# Side-chain swaps in a nanobody against a blue copper protein

The target is a blue (type 1) copper domain-containing protein from Pseudomonadota: MVKEQKDWGIAGDAKAVRRTITLRMTDDMRFAPNHIEVREGDTVRLRAENRGKVLHEIVIGTKAELDAHAEMMKKHPGMEHDEPYMAHVAAGKTGDIVWHFNRAGSFDFACLIAGHYQAGMTGTITVLPRTK

The starting binder is a 121-residue nanobody: QVQLQESGGGLVQAGGSLRLSCAASGTTFRIPSMGWYRQAPGKEREFVAAINRSGKTNYADSVKGRFTISRDNAKNTVYLQMNSLKPEDTAVYYCAVIAIDYSTGALYEYWGQGTQVTVSS

Predicted starting complex, target first:
């Protein structure tokens, strides 16, 4: 897989994972927790557990990119991305994102399934600077 | 800007095969996803197939098992191998690139001019 640097980081290596954070997804269109904090330079496994009866997903990005991506999914559902910063998770299943947070800042995650995003199925990520 | 050039359309007998190509040019950004749509007379444009940069594919149900999409990343070219063609596959086939500009968050849709595929019975 070719790794591409994003504003929110880059695909991580499973061998470098130092922390696993579990995010539960439910059919009331929520993530729990809906805020996570990591440190610049961390490689993290984000483990999304679908506790509902419908399909959910997690996609990392900036607010602007998630808004545009959500609009893309409404207009072009067949042009689904399958990128290292996202996971589609069937009902009752678990999916992982292994991500290297090499850029400090504030970023977002969301379920971009039509209706779910609009109902507020989102969360935030704070990436703290490594030195302070 | 992305420029998309389709080729490979034509007239073919039912049961036959065609191979479409679409070359992308005019940009230095990496293309995350390329795909094909088609539009028959009097119908809405519909999704056919897509392939992402890692090679994972998605197909419309009506073409699964008959069509194969592939990608040459070195040439920024996508191919659609169409086997066991049916008269219902007759349409103008459009190449598409859907991209997000990460610096602005803008969504960009790039479409080719289309190539006619006609399947006679």
């Amino acid at each position: 897989m070719v790794k591409e640097q994003k504003d929110w980081g880059i695909a991580g290596d499973a061998k470098a994972v130092r922390r696993t954070i579990t995010l539960r997804m439910t059919d009331d269109m929520r993530f729990a927790p809906n805020h996570i904090e990591v440190r610049e330079g961390d490689t993290v496994r984000l483990r999304a557990e679908n506790r509902g009866k419908v399909l959910h997903e997690i996609v990392i990005g900036t607010k602007a990119e998630l808004d545009a991506h959500a609009e893309m999914m409404k207009k072009h559902p067949g042009m689904e991305h399958d990128e290292p910063y996202m996971a589609h998770v069937a009902a009752g299943k678990t999916g992982d994102i292994v991500w290297h947070f090499n850029r400090a800042g504030s970023f977002d995650f969301a379920c971009l399934i039509a209706g779910h995003y609009q109902a507020g199925m989102t969360g935030t990520i704070t990436v703290l600077p490594r030195t302070k | 800007q992305v420029q998309l050039q389709e080729s490979g359309g034509g007239l073919v007998q039912a049961g036959g095969s065609l191979r479409l190509s679409c070359a992308a040019s005019g940009t230095t950004f990496r293309i995350p996803s390329m795909g094909w749509y088609r539009q028959a007379p009097g119908k809405e444009r519909e999704f056919v197939a897509a392939i992402n940069r890692s090679g994972k594919t998605n197909y419309a149900d009506s073409v699964k098992g008959r069509f194969t999409i592939s990608r040459d990343n070195a040439k920024n070219t996508v191919y659609l191998q169409m086997n066991s063609l049916k008269p219902e596959d007759t349409a103008v086939y459009y190449c598409a690139v859907i991209a997000i500009d990460y610096s602005t968050g803008a969504l960009y849709e790039y479409w080719g001019q289309g190539t006619q595929v006609t399947v006679s019975s």

The site combines a helical face of the target (E65, A68, H69, M72, K75) with loop residues, chiefly E4, K6 and the stretch from H76 to Y85. At the start, the binder's CDR3 lies along the helix and reaches toward the target's N-terminus, while CDR2 and the framework meet the H76–Y85 loop. Numbering is sequential along each chain, without an antibody scheme.

All structures are predicted, and every change in binding is a computed assessment of the interface, not a measurement. Each variant is built on the current lead and compared with it. Swaps always refer to the binder.

## 1. I100->M + Y102->R

In CDR3, I100 packs against target H69, while Y102 hydrogen-bonds to target K6 and rests on W8 and E65. The modelled interface improves, and both swaps are carried forward.

The binder shifts its pose. M100 now lies against target E83, and R102 forms a salt bridge with target E4 and a backbone hydrogen bond to K6. Binder S33 and N52 gain hydrogen bonds to the loop, while binder R53 loses its bridge to target E83. The new charge pair plausibly helps, although this variant cannot separate the swaps.

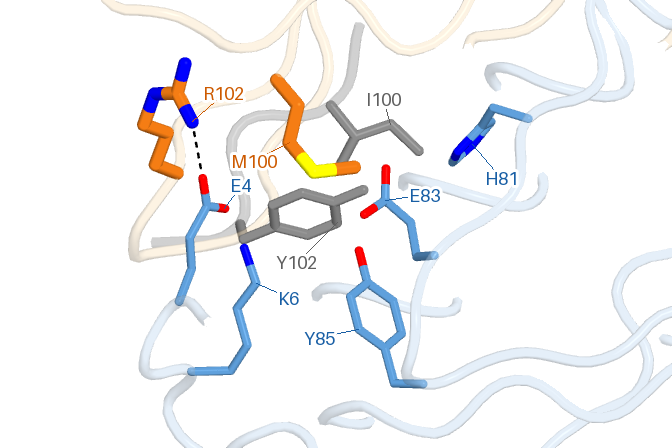
Y102->R and I100->M near target E4, K6 and E83, with the old binder laid onto the new pose, old side chains gray, new ones orange and target residues blue. The close-ups each come from a single predicted structure, whose polar contacts are dashed; a bond that most other predictions lack is treated as absent in the text.

## 2. G35->F + M100->K

G35 in CDR1 only grazes target M79, and M100 rests on target E83. The predicted effect is negative, so the lead is kept.

F35 reaches target H76 and M79, but binder S33 and Y37 each lose a contact with M79. K100 hydrogen-bonds to target Y85 while sitting near the positive K6. Crowding by the ring or repulsion between the lysines could explain the loss.

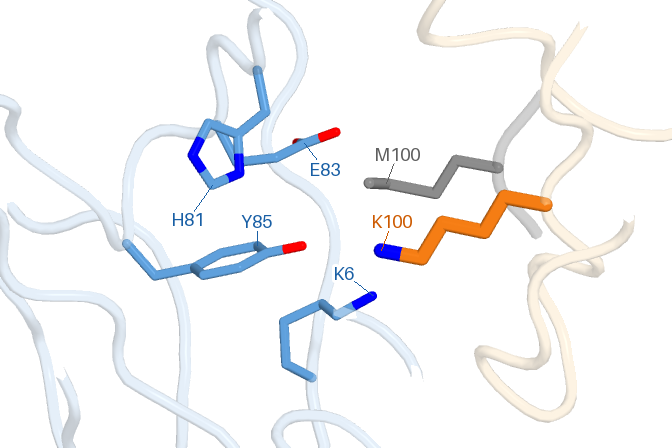
M100->K among target K6, H81, E83 and Y85.

## 3. K56->R + S103->T + T104->N

K56 in CDR2 forms a salt bridge with target E80. In CDR3, S103 skims target Q5, K6 and D7, and T104 skims W8 and E65. The modelled interface is essentially unchanged, and no swap is retained.

R56 bridges both target E80 and D82, while T103 and N104 remain marginal. The extra charge pair brings no evident benefit, perhaps because water competes well for such groups.

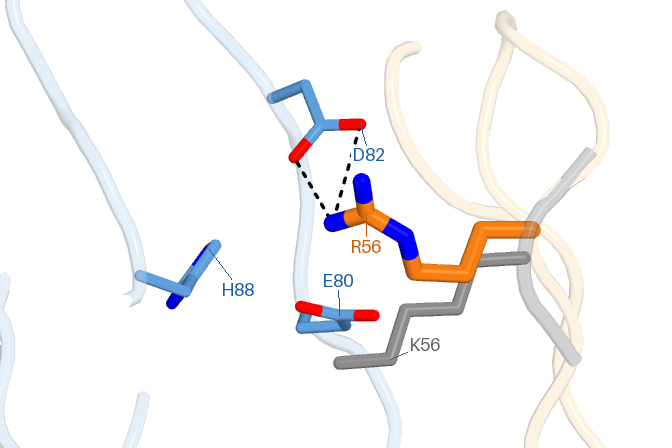
K56->R beside target E80, D82 and H88.

## 4. R30->Y + S54->R + E109->S

R30 in CDR1 pairs with target E4 and E83, and S54 in CDR2 hydrogen-bonds to target D82. E109 in CDR3 touches target M72, forms a salt bridge with K75 and hydrogen-bonds to H76. The modelled interface deteriorates sharply, and the lead stands.

Y30 keeps only E83, through packing and a hydrogen bond, R54 scarcely reaches D82, and S109 keeps only M72. Binder Y37 also loses its bond to target H76. Removing charge pairs on both sides of the site is the likely cost, though each swap's share is unknown.

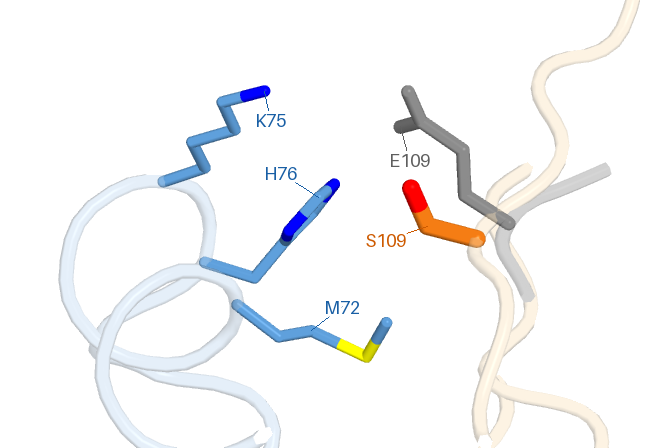
E109->S opposite target M72, K75 and H76.

## 5. T28->G + I98->T

T28 in CDR1 has no stable target contact, whereas I98 in CDR3 packs against target M72 and M79. The predicted effect is neutral, leaving the lead in place.

G28 stays uninvolved. T98 retains both methionines and adds a hydrogen bond to target H81, but binder S33 and Y37 each give up a contact with M79. These gains and losses may cancel.

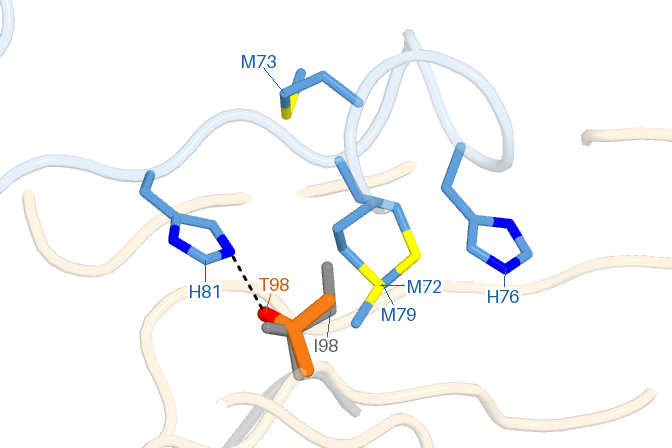
I98->T among target M72, H76, M79 and H81.

## 6. T28->G + M100->I

T28 lies clear of the target, and M100 packs against target E83. The modelled interface neither improves nor deteriorates appreciably, and the lead is unchanged.

I100 makes the same contact as methionine, and G28 makes none. Since restoring the original isoleucine costs little, Y102->R is the likelier source of the gain in variant 1.

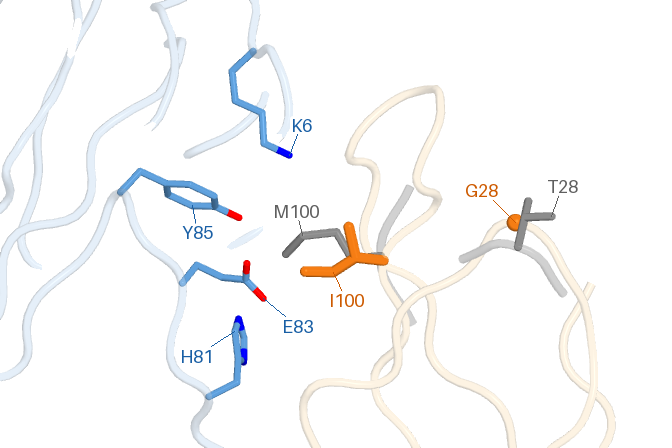
M100->I and T28->G, shown with target K6, H81, E83 and Y85.

## 7. P32->R + N58->I + M100->Y

P32 in CDR1 rests on target H81, N58 in CDR2 hydrogen-bonds to the backbone of target G78, and M100 touches target E83. The predicted effect is strongly negative, and the swaps are discarded.

R32 keeps H81 and gains a salt bridge to E83, while Y100 moves onto target E4. I58 touches G78, but its side chain cannot hydrogen-bond. Binder L107 loses target M72 and H81, and binder Y37 no longer packs on H76, suggesting that the bulkier residues unsettle the central packing.

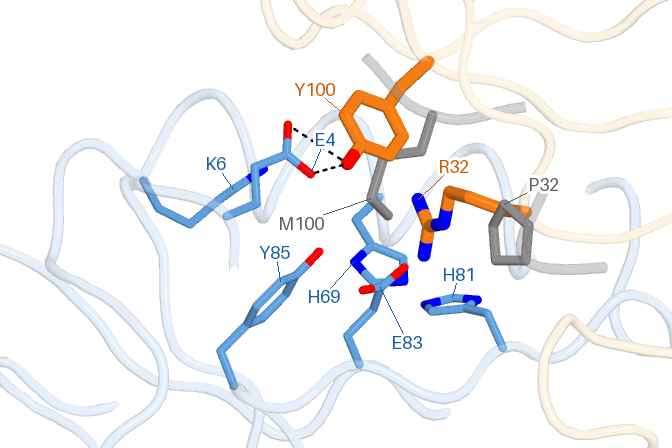
P32->R and M100->Y near target E4, H81 and E83.

## 8. T28->G + K56->G + I98->T

T28 has no steady partner, K56 pairs with target E80, and I98 contacts target M72 and M79. Here the predicted effect is positive, and all three swaps enter the lead.

T98 again adds a hydrogen bond to target H81, and neither glycine holds a target contact. Only K56->G distinguishes this variant from variant 5, so it appears responsible in this background, despite removing a salt bridge. The contacts do not explain the gain, though glycine may let CDR2 adopt a more favorable backbone shape.

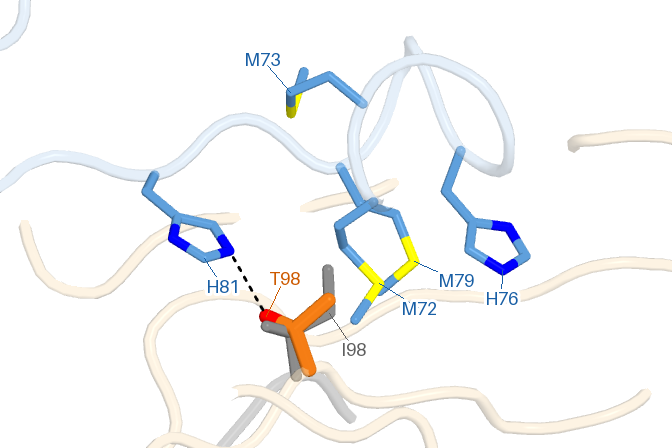
I98->T with target M72, M73, H76, M79 and H81.

## 9. P32->S + V97->F + G105->R

P32 packs against target H81. In CDR3, V97 and G105 just brush target M79 and E65, respectively. The modelled interface deteriorates markedly, so the lead stays.

S32 trades H81 for a hydrogen bond to target E83, and F97 finds no steady partner. R105 bonds to target K6 through the backbone and pairs with D7, but approaches the target's positive R103. Binder A96 and T98 lose target M79, and binder Y37 loses its bond to H76. The new polar contacts apparently cannot offset this loosened center.

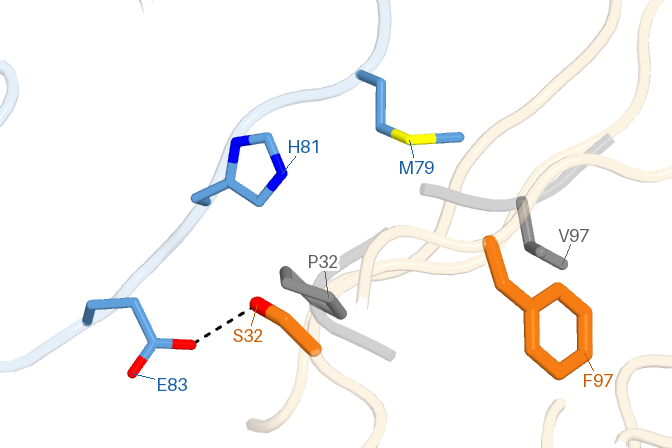
P32->S and V97->F near target M79, H81 and E83.

## 10. N52->F + T104->D + L107->K

N52 in CDR2 lies against target D82. In CDR3, T104 grazes target E65, and L107 packs against target H69 and H81. A large negative effect is predicted, and nothing is carried forward.

The pose shifts, with F52 on target L55 and H88, K107 touching H81 and pairing with E83, and D104 out of contact. Binder R30 loses both salt bridges, and binder S33 leaves target M79. The new residues seem to favor a placement that sacrifices established contacts.

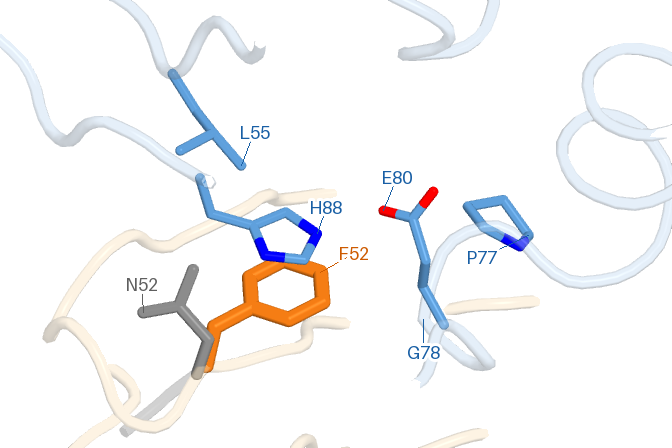
N52->F near target L55, E80 and H88, with the old binder laid onto the new pose.

## 11. R30->K + P32->W

R30 bridges target E4 and E83, and P32 sits on target H81. The modelled interface deteriorates, and the lead is retained.

K30 preserves both bridges. W32 spreads over target H69, H81 and E83, hydrogen-bonding to E83, while binder L107 loses H81. Tryptophan may displace useful packing, but a cost from the lysine cannot be excluded.

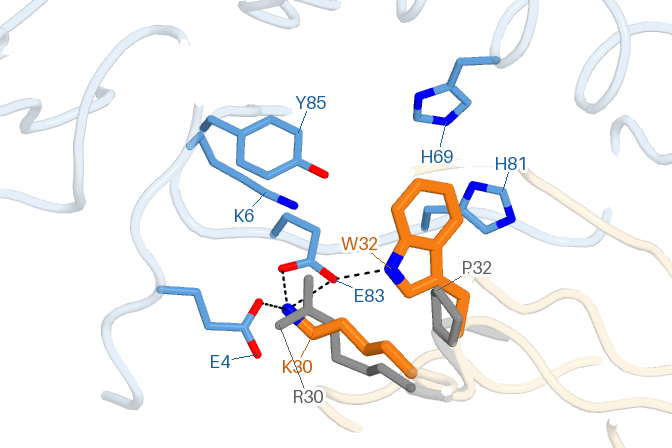
P32->W and R30->K beside target E4, H69, H81 and E83.

## 12. S54->K + A96->I + M100->I

S54 hydrogen-bonds to target D82, A96 in CDR3 touches target M79, and M100 now only skims target K6, E83 and Y85. The modelled interface improves, making this variant the current lead.

K54 packs against D82 without a salt bridge, I96 reaches both target H76 and M79, and I100 remains peripheral. Binder L107 gains packing on target M72, and binder E109 on K75. Fuller nonpolar packing is a plausible cause. M100->I made little difference in variant 6, but the other two swaps are not separated.

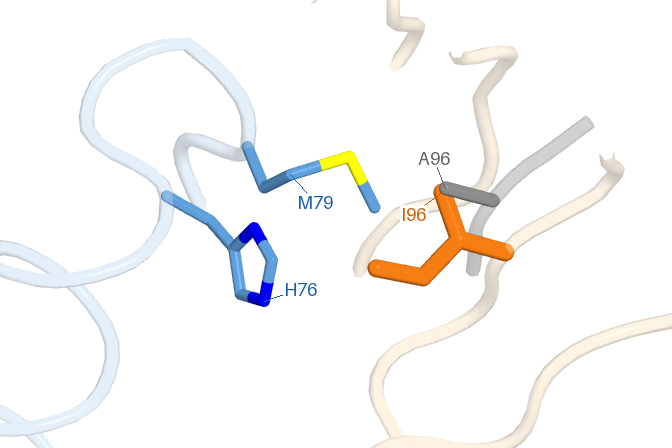
A96->I beside target H76 and M79.

## 13. A50->N + R102->T + E109->L

A50 in CDR2 touches target M79, R102 pairs with target E4, and E109 engages target M72, K75 and H76. The predicted effect is severely negative, and the lead holds.

The model cannot place this binder reliably, so its contacts are unknown. Losing two charged anchors and putting an amide beside a methionine are both possible causes.

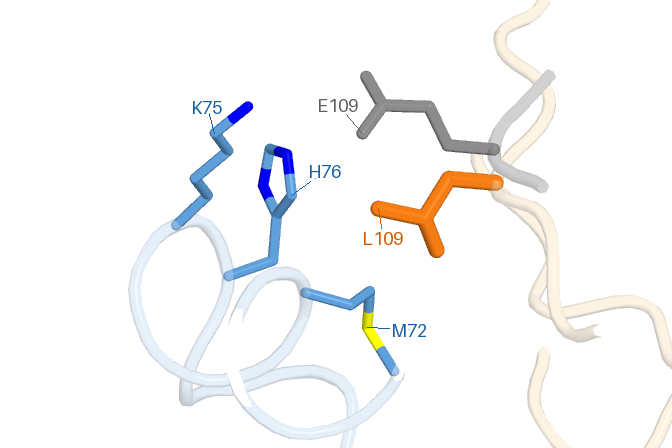
E109->L with target M72, K75 and H76.

## 14. A50->R + N52->R

A50 packs against target M79, and N52 against target H81 and D82. The modelled interface deteriorates greatly, and neither swap is kept.

No dependable binding arrangement emerges. Although the target loop is acidic, two long arginines may not fit where compact residues sit closely against it.

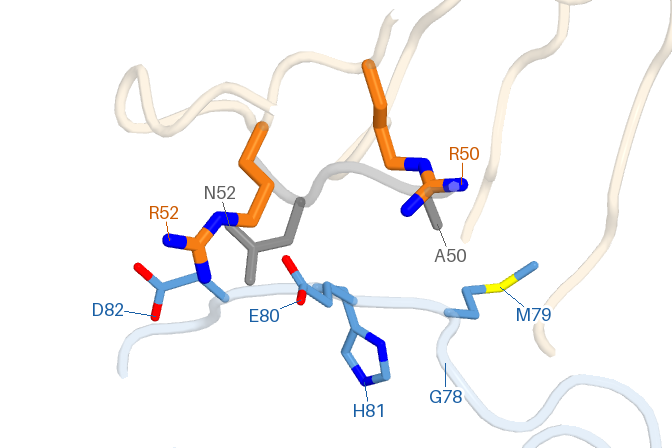
N52->R and A50->R along target G78 to D82.

## 15. S33->V + N58->H + I96->F

S33 in CDR1 touches target M79, N58 packs and hydrogen-bonds at target G78, and I96 contacts target H76 and M79. The prediction is strongly negative, leaving the lead as it is.

The binder's placement is too uncertain to assign contacts. All three side chains grow beside the same short stretch of target loop, so overcrowding is a reasonable inference.

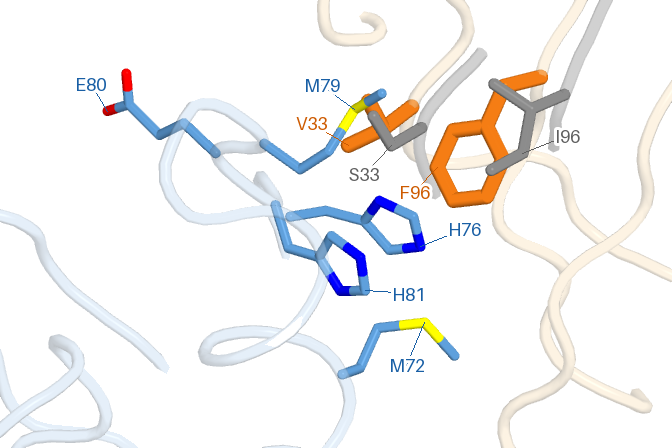
S33->V and I96->F around target M72, H76, M79 and H81.

## The resulting design and what the target favors

Variant 12 is the best overall, with a confidently modelled interface that is predicted to be far better than the starting one. It carries T28->G + S54->K + K56->G + A96->I + I98->T + Y102->R.

Its sequence is: QVQLQESGGGLVQAGGSLRLSCAASGTGFRIPSMGWYRQAPGKEREFVAAINRKGGTNYADSVKGRFTISRDNAKNTVYLQMNSLKPEDTAVYYCIVTAIDRSTGALYEYWGQGTQVTVSS

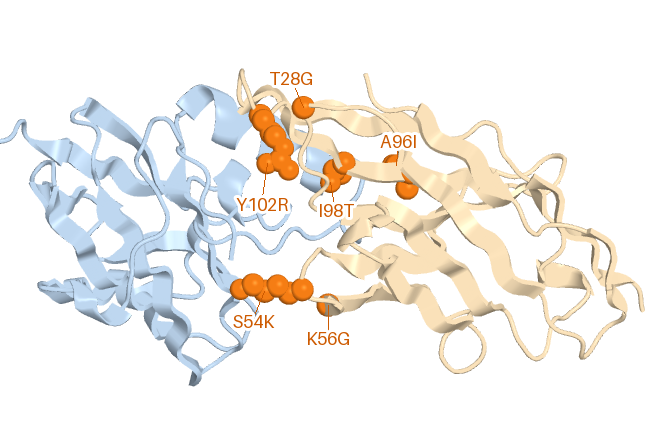
The whole final complex, with the target pale blue, the binder pale orange and side chains that differ from the start as orange spheres.

The predictions favor close packing around target M72, H76, M79 and H81. The binder supplies small residues at S33 and A50, proline at 32, aliphatic side chains at I96 and L107, and a threonine at 98 that can both pack and hydrogen-bond. Framework Y37 and W111 meet target H76, F47 and N58 meet G78, and N52 and K54 lie against D82.

Complementary charges flank this center: binder R30 faces target E4 and E83, R102 faces E4, and E109 faces K75 while bonding to H76. Glycine is favored at binder position 56, and either isoleucine or methionine suits position 100.

The predictions disfavor variants that remove the flanking charges, replace P32, or put aromatic or long charged side chains into the tight space around target M79. Those swaps always come in combination, so their individual costs remain uncertain. Added salt bridges bring no predicted advantage when the central packing is disturbed.